Antibody Fv designs against TsaE

The target is the tRNA threonylcarbamoyladenosine biosynthesis protein TsaE from Alphaproteobacteria, or possibly one domain of it: MQKKNKENGIEFFVESEKDTELIARRLAKIVQKKDIVALSGDLGVGKTVFARAFINALPGALEEVLSPSFPILQIYERAKVEVYHFDFFRLEKPEDAFELGIEEAFGCAISLIEWPERLDFFLPKKSLEIEISFLGGVTERVIKMSGSKVWSKRIRNI

The starting binder is an antibody Fv with a heavy and a light variable domain: VH: EVQLVESGGGLVQPGGSLRLSCAASGFDVSLLEMHWVRQAPGKGLEWVASIDPLVSDTYYADSVKGRFTISADTSKNTAYLQMNSLRAEDTAVYYCARANPTPAYSRDVSLEYWGQGTLVTVSS VL: DIQMTQSPSSLSASVGDRVTITCRASQSIGDYLAWYQQKPGKAPKLLIYSATSLLSGVPSRFSGSRSGTDFTLTISSLQPEDFATYYCQQYDDETNTLTFGQGTKVEIK

Binder residues carry the prefix H: or L: and are numbered sequentially along each chain, without an antibody numbering scheme. Residues with no prefix belong to the target. Nothing here has been measured: all structures and effects on binding are computed.

The site has a hydrophobic part and a lysine-rich part. In the first, F98 and F106 from the target's helices join a loop running from F121 to P124. In the starting design H:L31, H:L32, H:L54, H:V55, H:P101 and H:A104 rest on this surface. In the second, H:E33 forms a salt bridge with K125, H:D57 with K34 and K126, and L:E94 with K153, while L:D93 lies against S148 and K149. H:R107 reaches an acidic strand residue, E129. Each trial is made on, and compared with, the best design so far, called the template.

Trial 1. L:D93W is predicted to destabilize the complex severely. In the template this CDR-L3 aspartate lies against S148 and K149 and hydrogen bonds to the K149 backbone. The variant has no reliable pose, so the contacts of the tryptophan are unknown. A small acid suits a place beside a lysine and a backbone amide, and a large neutral ring probably cannot do the same job. The starting design remains the template.

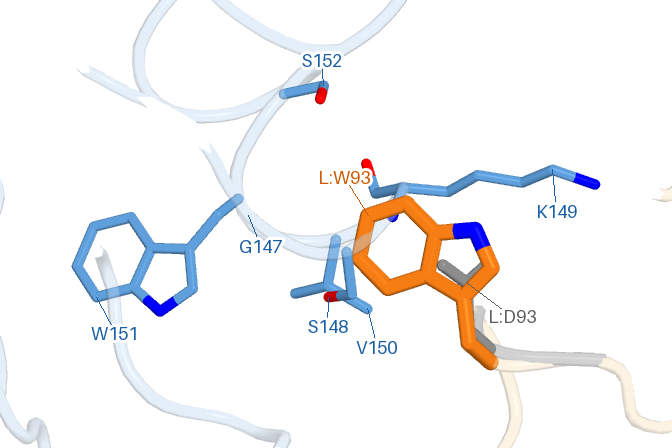
L:D93W, laid onto the earlier design's pose near S148 and K149, with the old side chain in gray, the new one in orange and target residues in blue. Only one of the repeated predictions is pictured each time, with dashes for its possible hydrogen bonds; the text goes by what most predictions agree on, which may be fewer bonds.

Trial 2. H:S56R comes out ahead in the prediction. The CDR-H2 serine only grazes K34, whereas the arginine hydrogen bonds to K34 through its backbone and lies against G107. Elsewhere, H:Y105 gains contact with E129, and L:D93 loses its hydrogen bond to K149. The longer side chain plausibly helps by reaching helical surface that serine cannot, and the nearby E103 and E104 may welcome its charge, although no salt bridge appears. H:S56R enters the template.

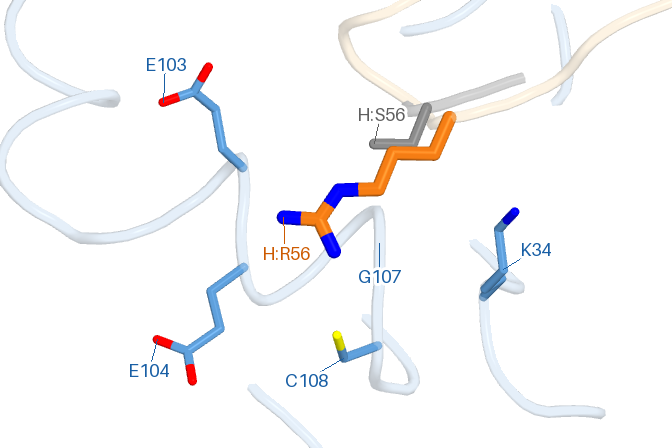
H:S56R with K34, E103, E104, G107 and C108.

Trial 3. With H:D57Y, the design falls far behind in the prediction. The aspartate, also in CDR-H2, forms salt bridges with both K34 and K126, and with tyrosine there the binder cannot be placed with confidence. The likely cost is the loss of a negative charge between the lysines, though the bulk of the ring could also contribute. The template keeps H:D57.

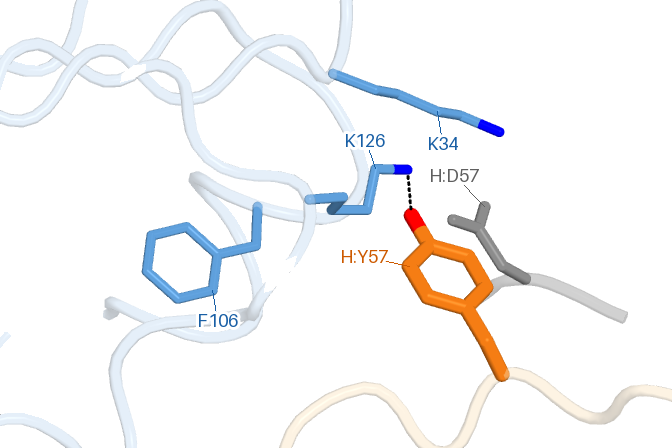
H:D57Y with K34, F106 and K126.

Trial 4. H:E33R is predicted to destabilize the complex greatly. The CDR-H1 glutamate pairs with K125, which the arginine hardly reaches. K125 picks up hydrogen bonds from H:T102 and the backbone of H:S106, but loses its contact with L:Y91. Those neutral partners apparently do not make up for turning an attractive charge pair into a repulsive one, and the substitution is dropped.

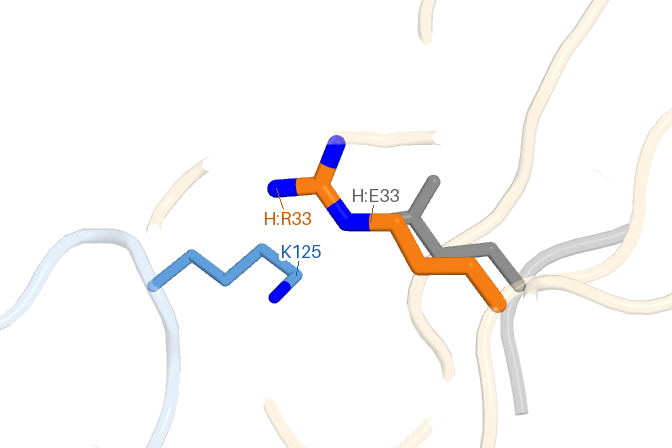
H:E33R beside K125.

Trial 5. H:Y105R leaves the predicted stability about where it is. The tyrosine in CDR-H3 rests against E129. Arginine keeps that contact, adds a salt bridge to E129 and hydrogen bonds to S40. The richer contacts do not explain the level result. One possibility is that taking charged groups out of water costs about as much as the new bonds return, particularly as H:R107 already pairs with E129. The template stays as it is.

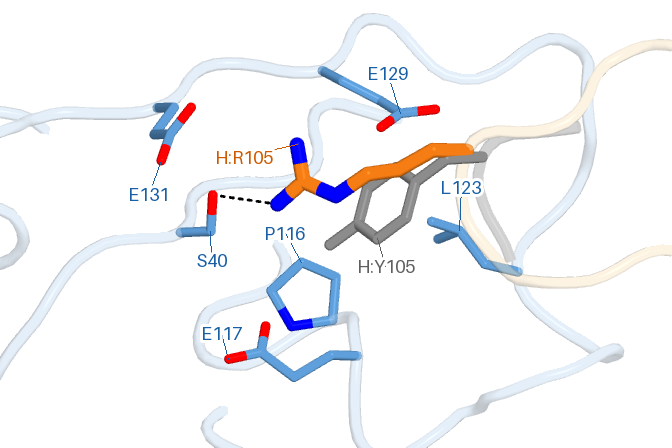
H:Y105R with S40, P116, E117, L123, E129 and E131.

Trial 6. H:R56V and H:P101G together come out far behind in the prediction. In the template H:R56 contacts K34 and G107, and H:P101 in CDR-H3 sits on F121. No dependable pose emerges for the variant. Valine shortens the reach of position 56, while glycine removes the proline ring and probably loosens the loop. Either could account for the loss, and neither is carried forward.

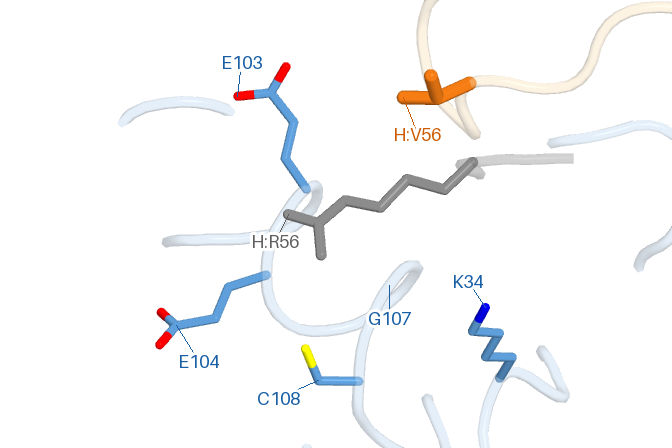
H:R56V, one of the two substitutions, with K34, E103, E104, G107 and C108.

Trial 7. The prediction puts L:D93N far behind the template. Here the aspartate lies against S148 and K149 without its earlier hydrogen bond, yet replacing it still leaves the binding mode unresolved. Asparagine is nearly the same size and shape, so bulk alone cannot explain the sensitivity of this position. Together with L:D93W, the result suggests that the negative charge near K149 is what matters. L:D93 stays.

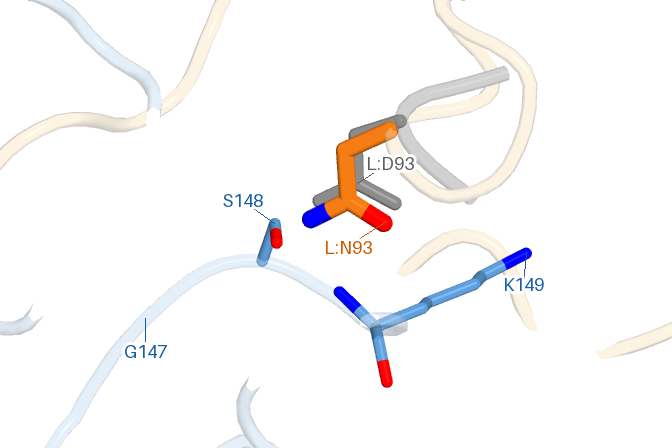
L:D93N with G147, S148 and K149.

Trial 8. A large destabilization is predicted for H:D57S. Serine makes no lasting contact with the target, so the salt bridges to K34 and K126 disappear. The backbone hydrogen bonds from H:V55 and H:R56 to K34 go too, although L:D93 recovers its bond to K149. Since a small neutral residue and a large one both fare badly, the carboxylate seems to be the essential feature, perhaps holding K34 where the neighboring backbone can meet it. The aspartate is retained.

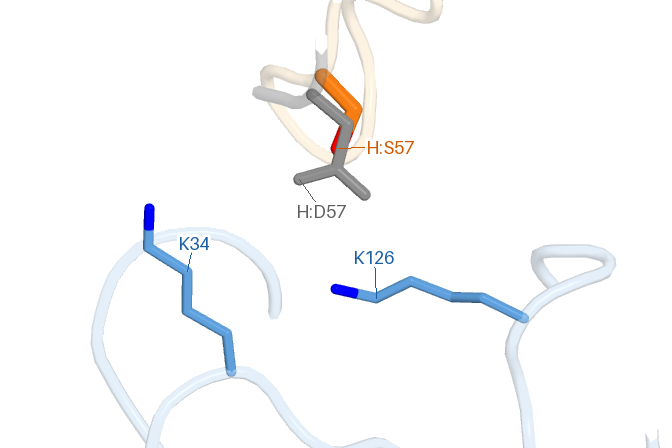
H:D57S with K34 and K126.

Trial 9. H:L31R is predicted to stabilize the complex. This CDR-H1 position touches F98 and F122 both before and after, so the contacts do not show where the gain comes from. Arginine can lay its long chain and flat guanidinium group against aromatic rings, and it may also benefit from the nearby E95, though no salt bridge is seen. The template now carries H:L31R as well as H:S56R.

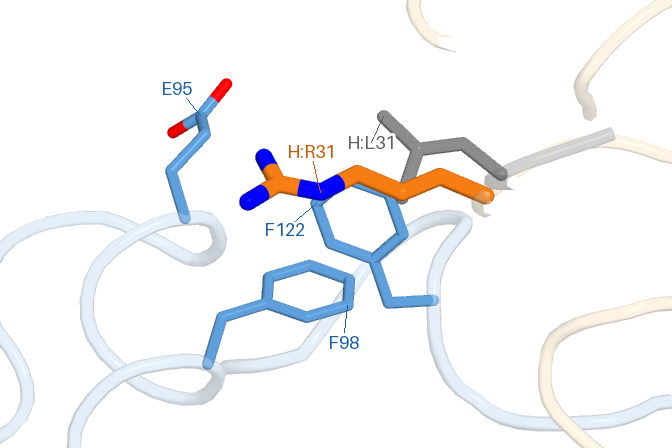
H:L31R with E95, F98 and F122.

Trial 10. The pair H:L32T and H:R107M is predicted to destabilize the complex heavily. H:L32 covers F121 in the template, while H:R107 runs along K125, G147 and S148 and forms a salt bridge with E129. The variant settles into no trustworthy pose. Threonine offers the phenyl ring less hydrophobic surface, and methionine keeps much of the length of arginine without its charge. Their effects cannot be separated, and both are discarded.

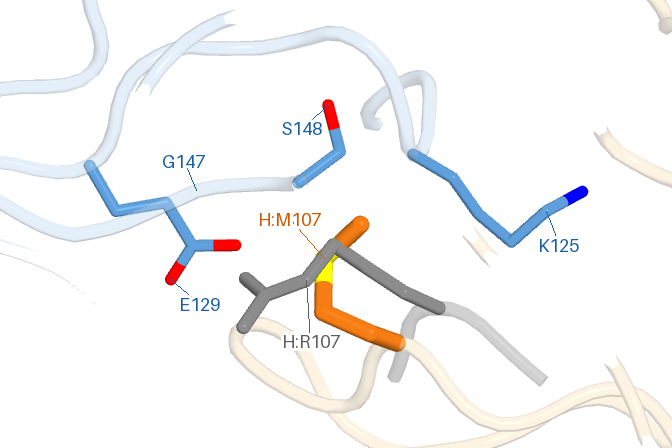
H:R107M, one of the two substitutions, with K125, E129, G147 and S148.

Trial 11. L:E94F comes out far behind in the prediction. The CDR-L3 glutamate lies along K149 and pairs with K153, and with phenylalanine the placement of the binder becomes uncertain. An aromatic ring could cover the hydrocarbon part of a lysine but cannot balance its charge. As at the adjacent L:D93, this helix appears to favor an acidic partner. The template is unchanged.

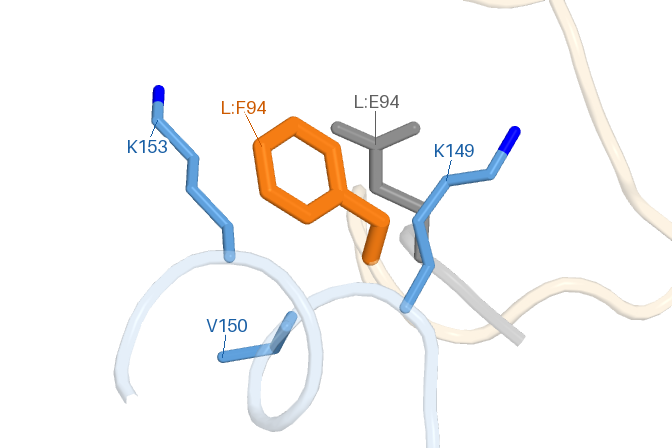
L:E94F with K149, V150 and K153.

Trial 12. H:R31Q is predicted to destabilize the complex sharply. Glutamine still touches F122 but no longer F98. In CDR-H2, H:V55 and H:R56 lose their backbone hydrogen bonds to K34, and H:R56 leaves G107. Leucine and arginine both reach F98, so covering that ring may be the basic requirement at position 31, with its loss unsettling the neighboring loop. H:R31 remains in the template.

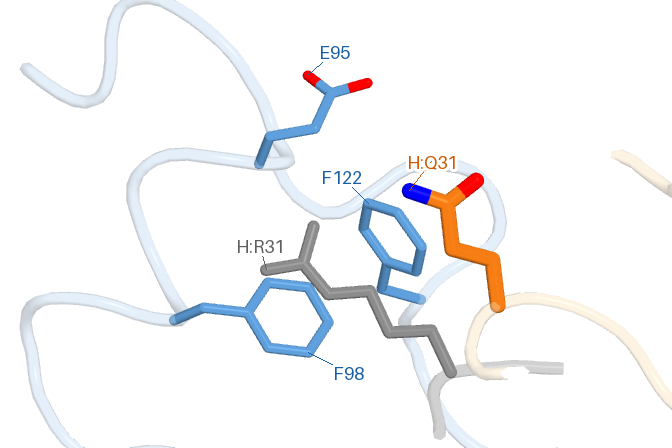
H:R31Q with E95, F98 and F122.

Trial 13. H:D108I leaves the design far behind in the prediction. This CDR-H3 aspartate has no persistent contact with the target, and isoleucine only brushes K125. The losses are elsewhere: H:A104 gives up a backbone-to-backbone hydrogen bond with D120, H:Y105 leaves P116, and H:L54 leaves F106. The aspartate may support the shape of the loop or complement the positive charge of the site from a distance. It is kept, and shows that a residue can matter without touching the target.

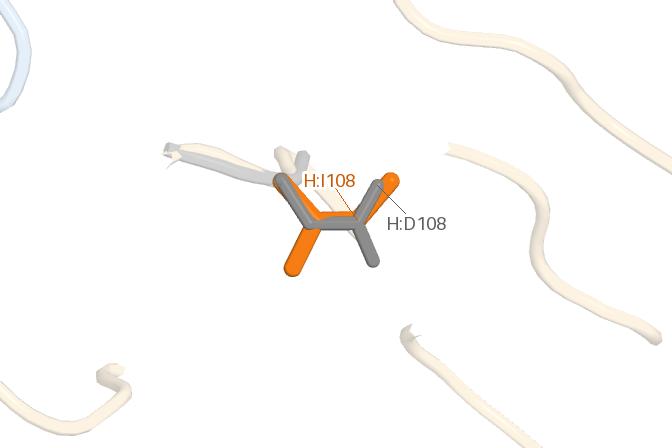
H:D108I, with no target residue close enough to be drawn.

Trial 14. H:T102L with H:Y105F is predicted to stabilize the complex. At position 102, threonine skims F121, and leucine makes similarly light contact with D120 and F121. At position 105, phenylalanine keeps the contacts that tyrosine has in this template, with P116, L123 and E129, and adds E117. Removing the hydroxyl may let the ring settle better against the proline and leucine, while H:L102 may influence the shape of CDR-H3. Neither substitution is tested alone, so the gain belongs to the pair, and both join the template.

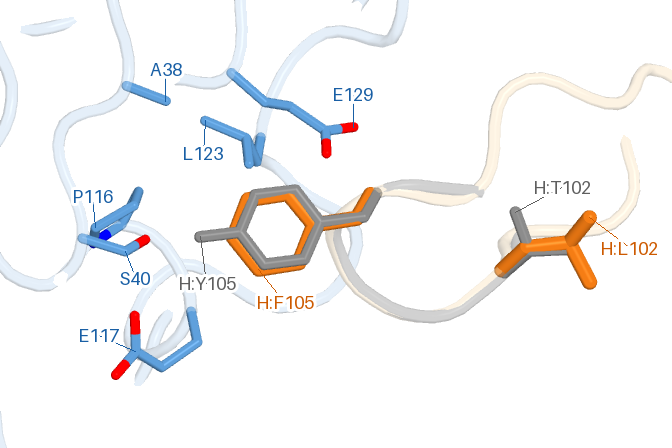
H:T102L and H:Y105F with A38, S40, P116, E117, L123 and E129.

Trial 15. H:L54F comes out behind in the prediction. The CDR-H2 leucine nestles among F98, I102, E103, F106 and F122. Phenylalanine loses I102 and F122 and touches P124, which H:V55 now leaves. The backbone hydrogen bonds from H:V55 and H:R56 to K34 also break, while H:F105 gains a contact with A38. The larger, flat ring seems to fit this hollow less well and to displace the loop. The template keeps the leucine.

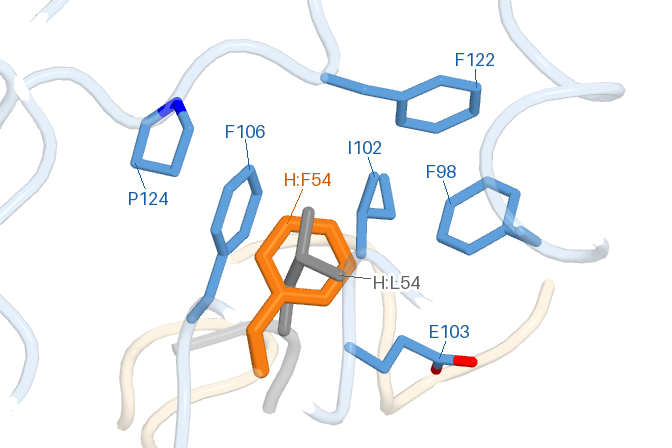
H:L54F with F98, I102, E103, F106, F122 and P124.

Trial 16. For H:L54G with H:R107Q, the prediction is a large destabilization. Glycine removes the side chain that fills the hollow between F98, F106 and F122, and glutamine cannot reproduce the salt bridge from H:R107 to E129. The variant yields no credible pose to show which loss matters more. As in trial 10, the change at position 107 has a companion, so its own cost is unknown. Neither substitution is adopted.

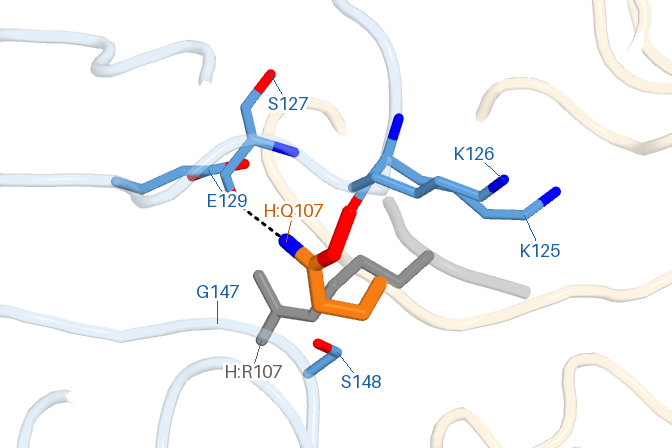
H:R107Q, one of the two substitutions, with K125, K126, E129, G147 and S148.

Trial 17. H:A104M is predicted to destabilize the complex. The CDR-H3 alanine sits against D120 and L123, close enough for a backbone-to-backbone hydrogen bond with D120. Methionine keeps L123 but loses D120 and reaches P116 and E117, which H:F105 then no longer touches. L:S28 also loses its backbone hydrogen bond to K149. The longer side chain appears to take over its neighbor's surface at the cost of a close backbone fit. H:A104 is retained.

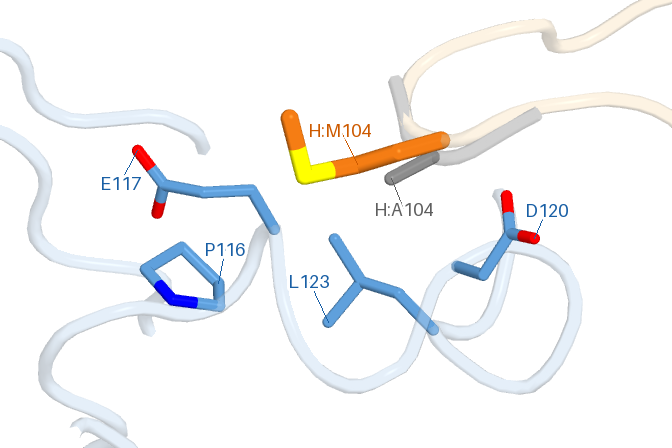
H:A104M with P116, E117, D120 and L123.

The best design overall is the template from trial 14, which carries H:L31R, H:S56R, H:T102L and H:Y105F with the light chain unchanged. It comes out far ahead of the starting design in the prediction, and its interface is modelled with confidence.

Its sequence is: VH: EVQLVESGGGLVQPGGSLRLSCAASGFDVSRLEMHWVRQAPGKGLEWVASIDPLVRDTYYADSVKGRFTISADTSKNTAYLQMNSLRAEDTAVYYCARANPLPAFSRDVSLEYWGQGTLVTVSS VL: DIQMTQSPSSLSASVGDRVTITCRASQSIGDYLAWYQQKPGKAPKLLIYSATSLLSGVPSRFSGSRSGTDFTLTISSLQPEDFATYYCQQYDDETNTLTFGQGTKVEIK

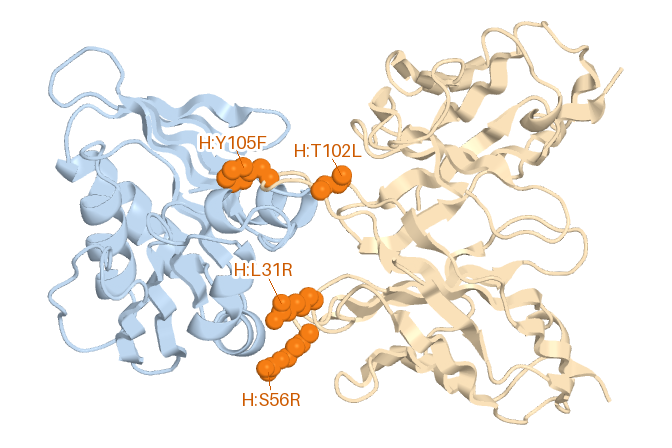
The whole final complex, with the target in pale blue, the binder in pale orange and the side chains that differ from the start as orange spheres.

The predictions favor a binder that meets this target's lysines with acids: H:E33 at K125, H:D57 between K34 and K126, and L:D93 and L:E94 at K149 and K153. Every replacement tried at these positions carries a large predicted cost, even the change from aspartate to asparagine. H:D108 is also worth keeping despite its lack of direct contact.

On the hydrophobic surface, the predictions favor fit over size: leucine at H:54 among F98, F106 and F122, and alanine at H:104, where the backbone meets D120. Arginine is preferred at H:31, against F98 and F122, and at H:56, against G107. Position H:105 is more tolerant, with arginine matching tyrosine, and phenylalanine favored in combination with H:L102. H:L32 and H:P101 on F121 and H:R107 at E129 are prudent to keep, though they are changed only in pairs. The changes to avoid are neutralizing or reversing the acids, enlarging H:54 or H:104, and pulling CDR-H2 away from K34, which accompanies several of the predicted losses.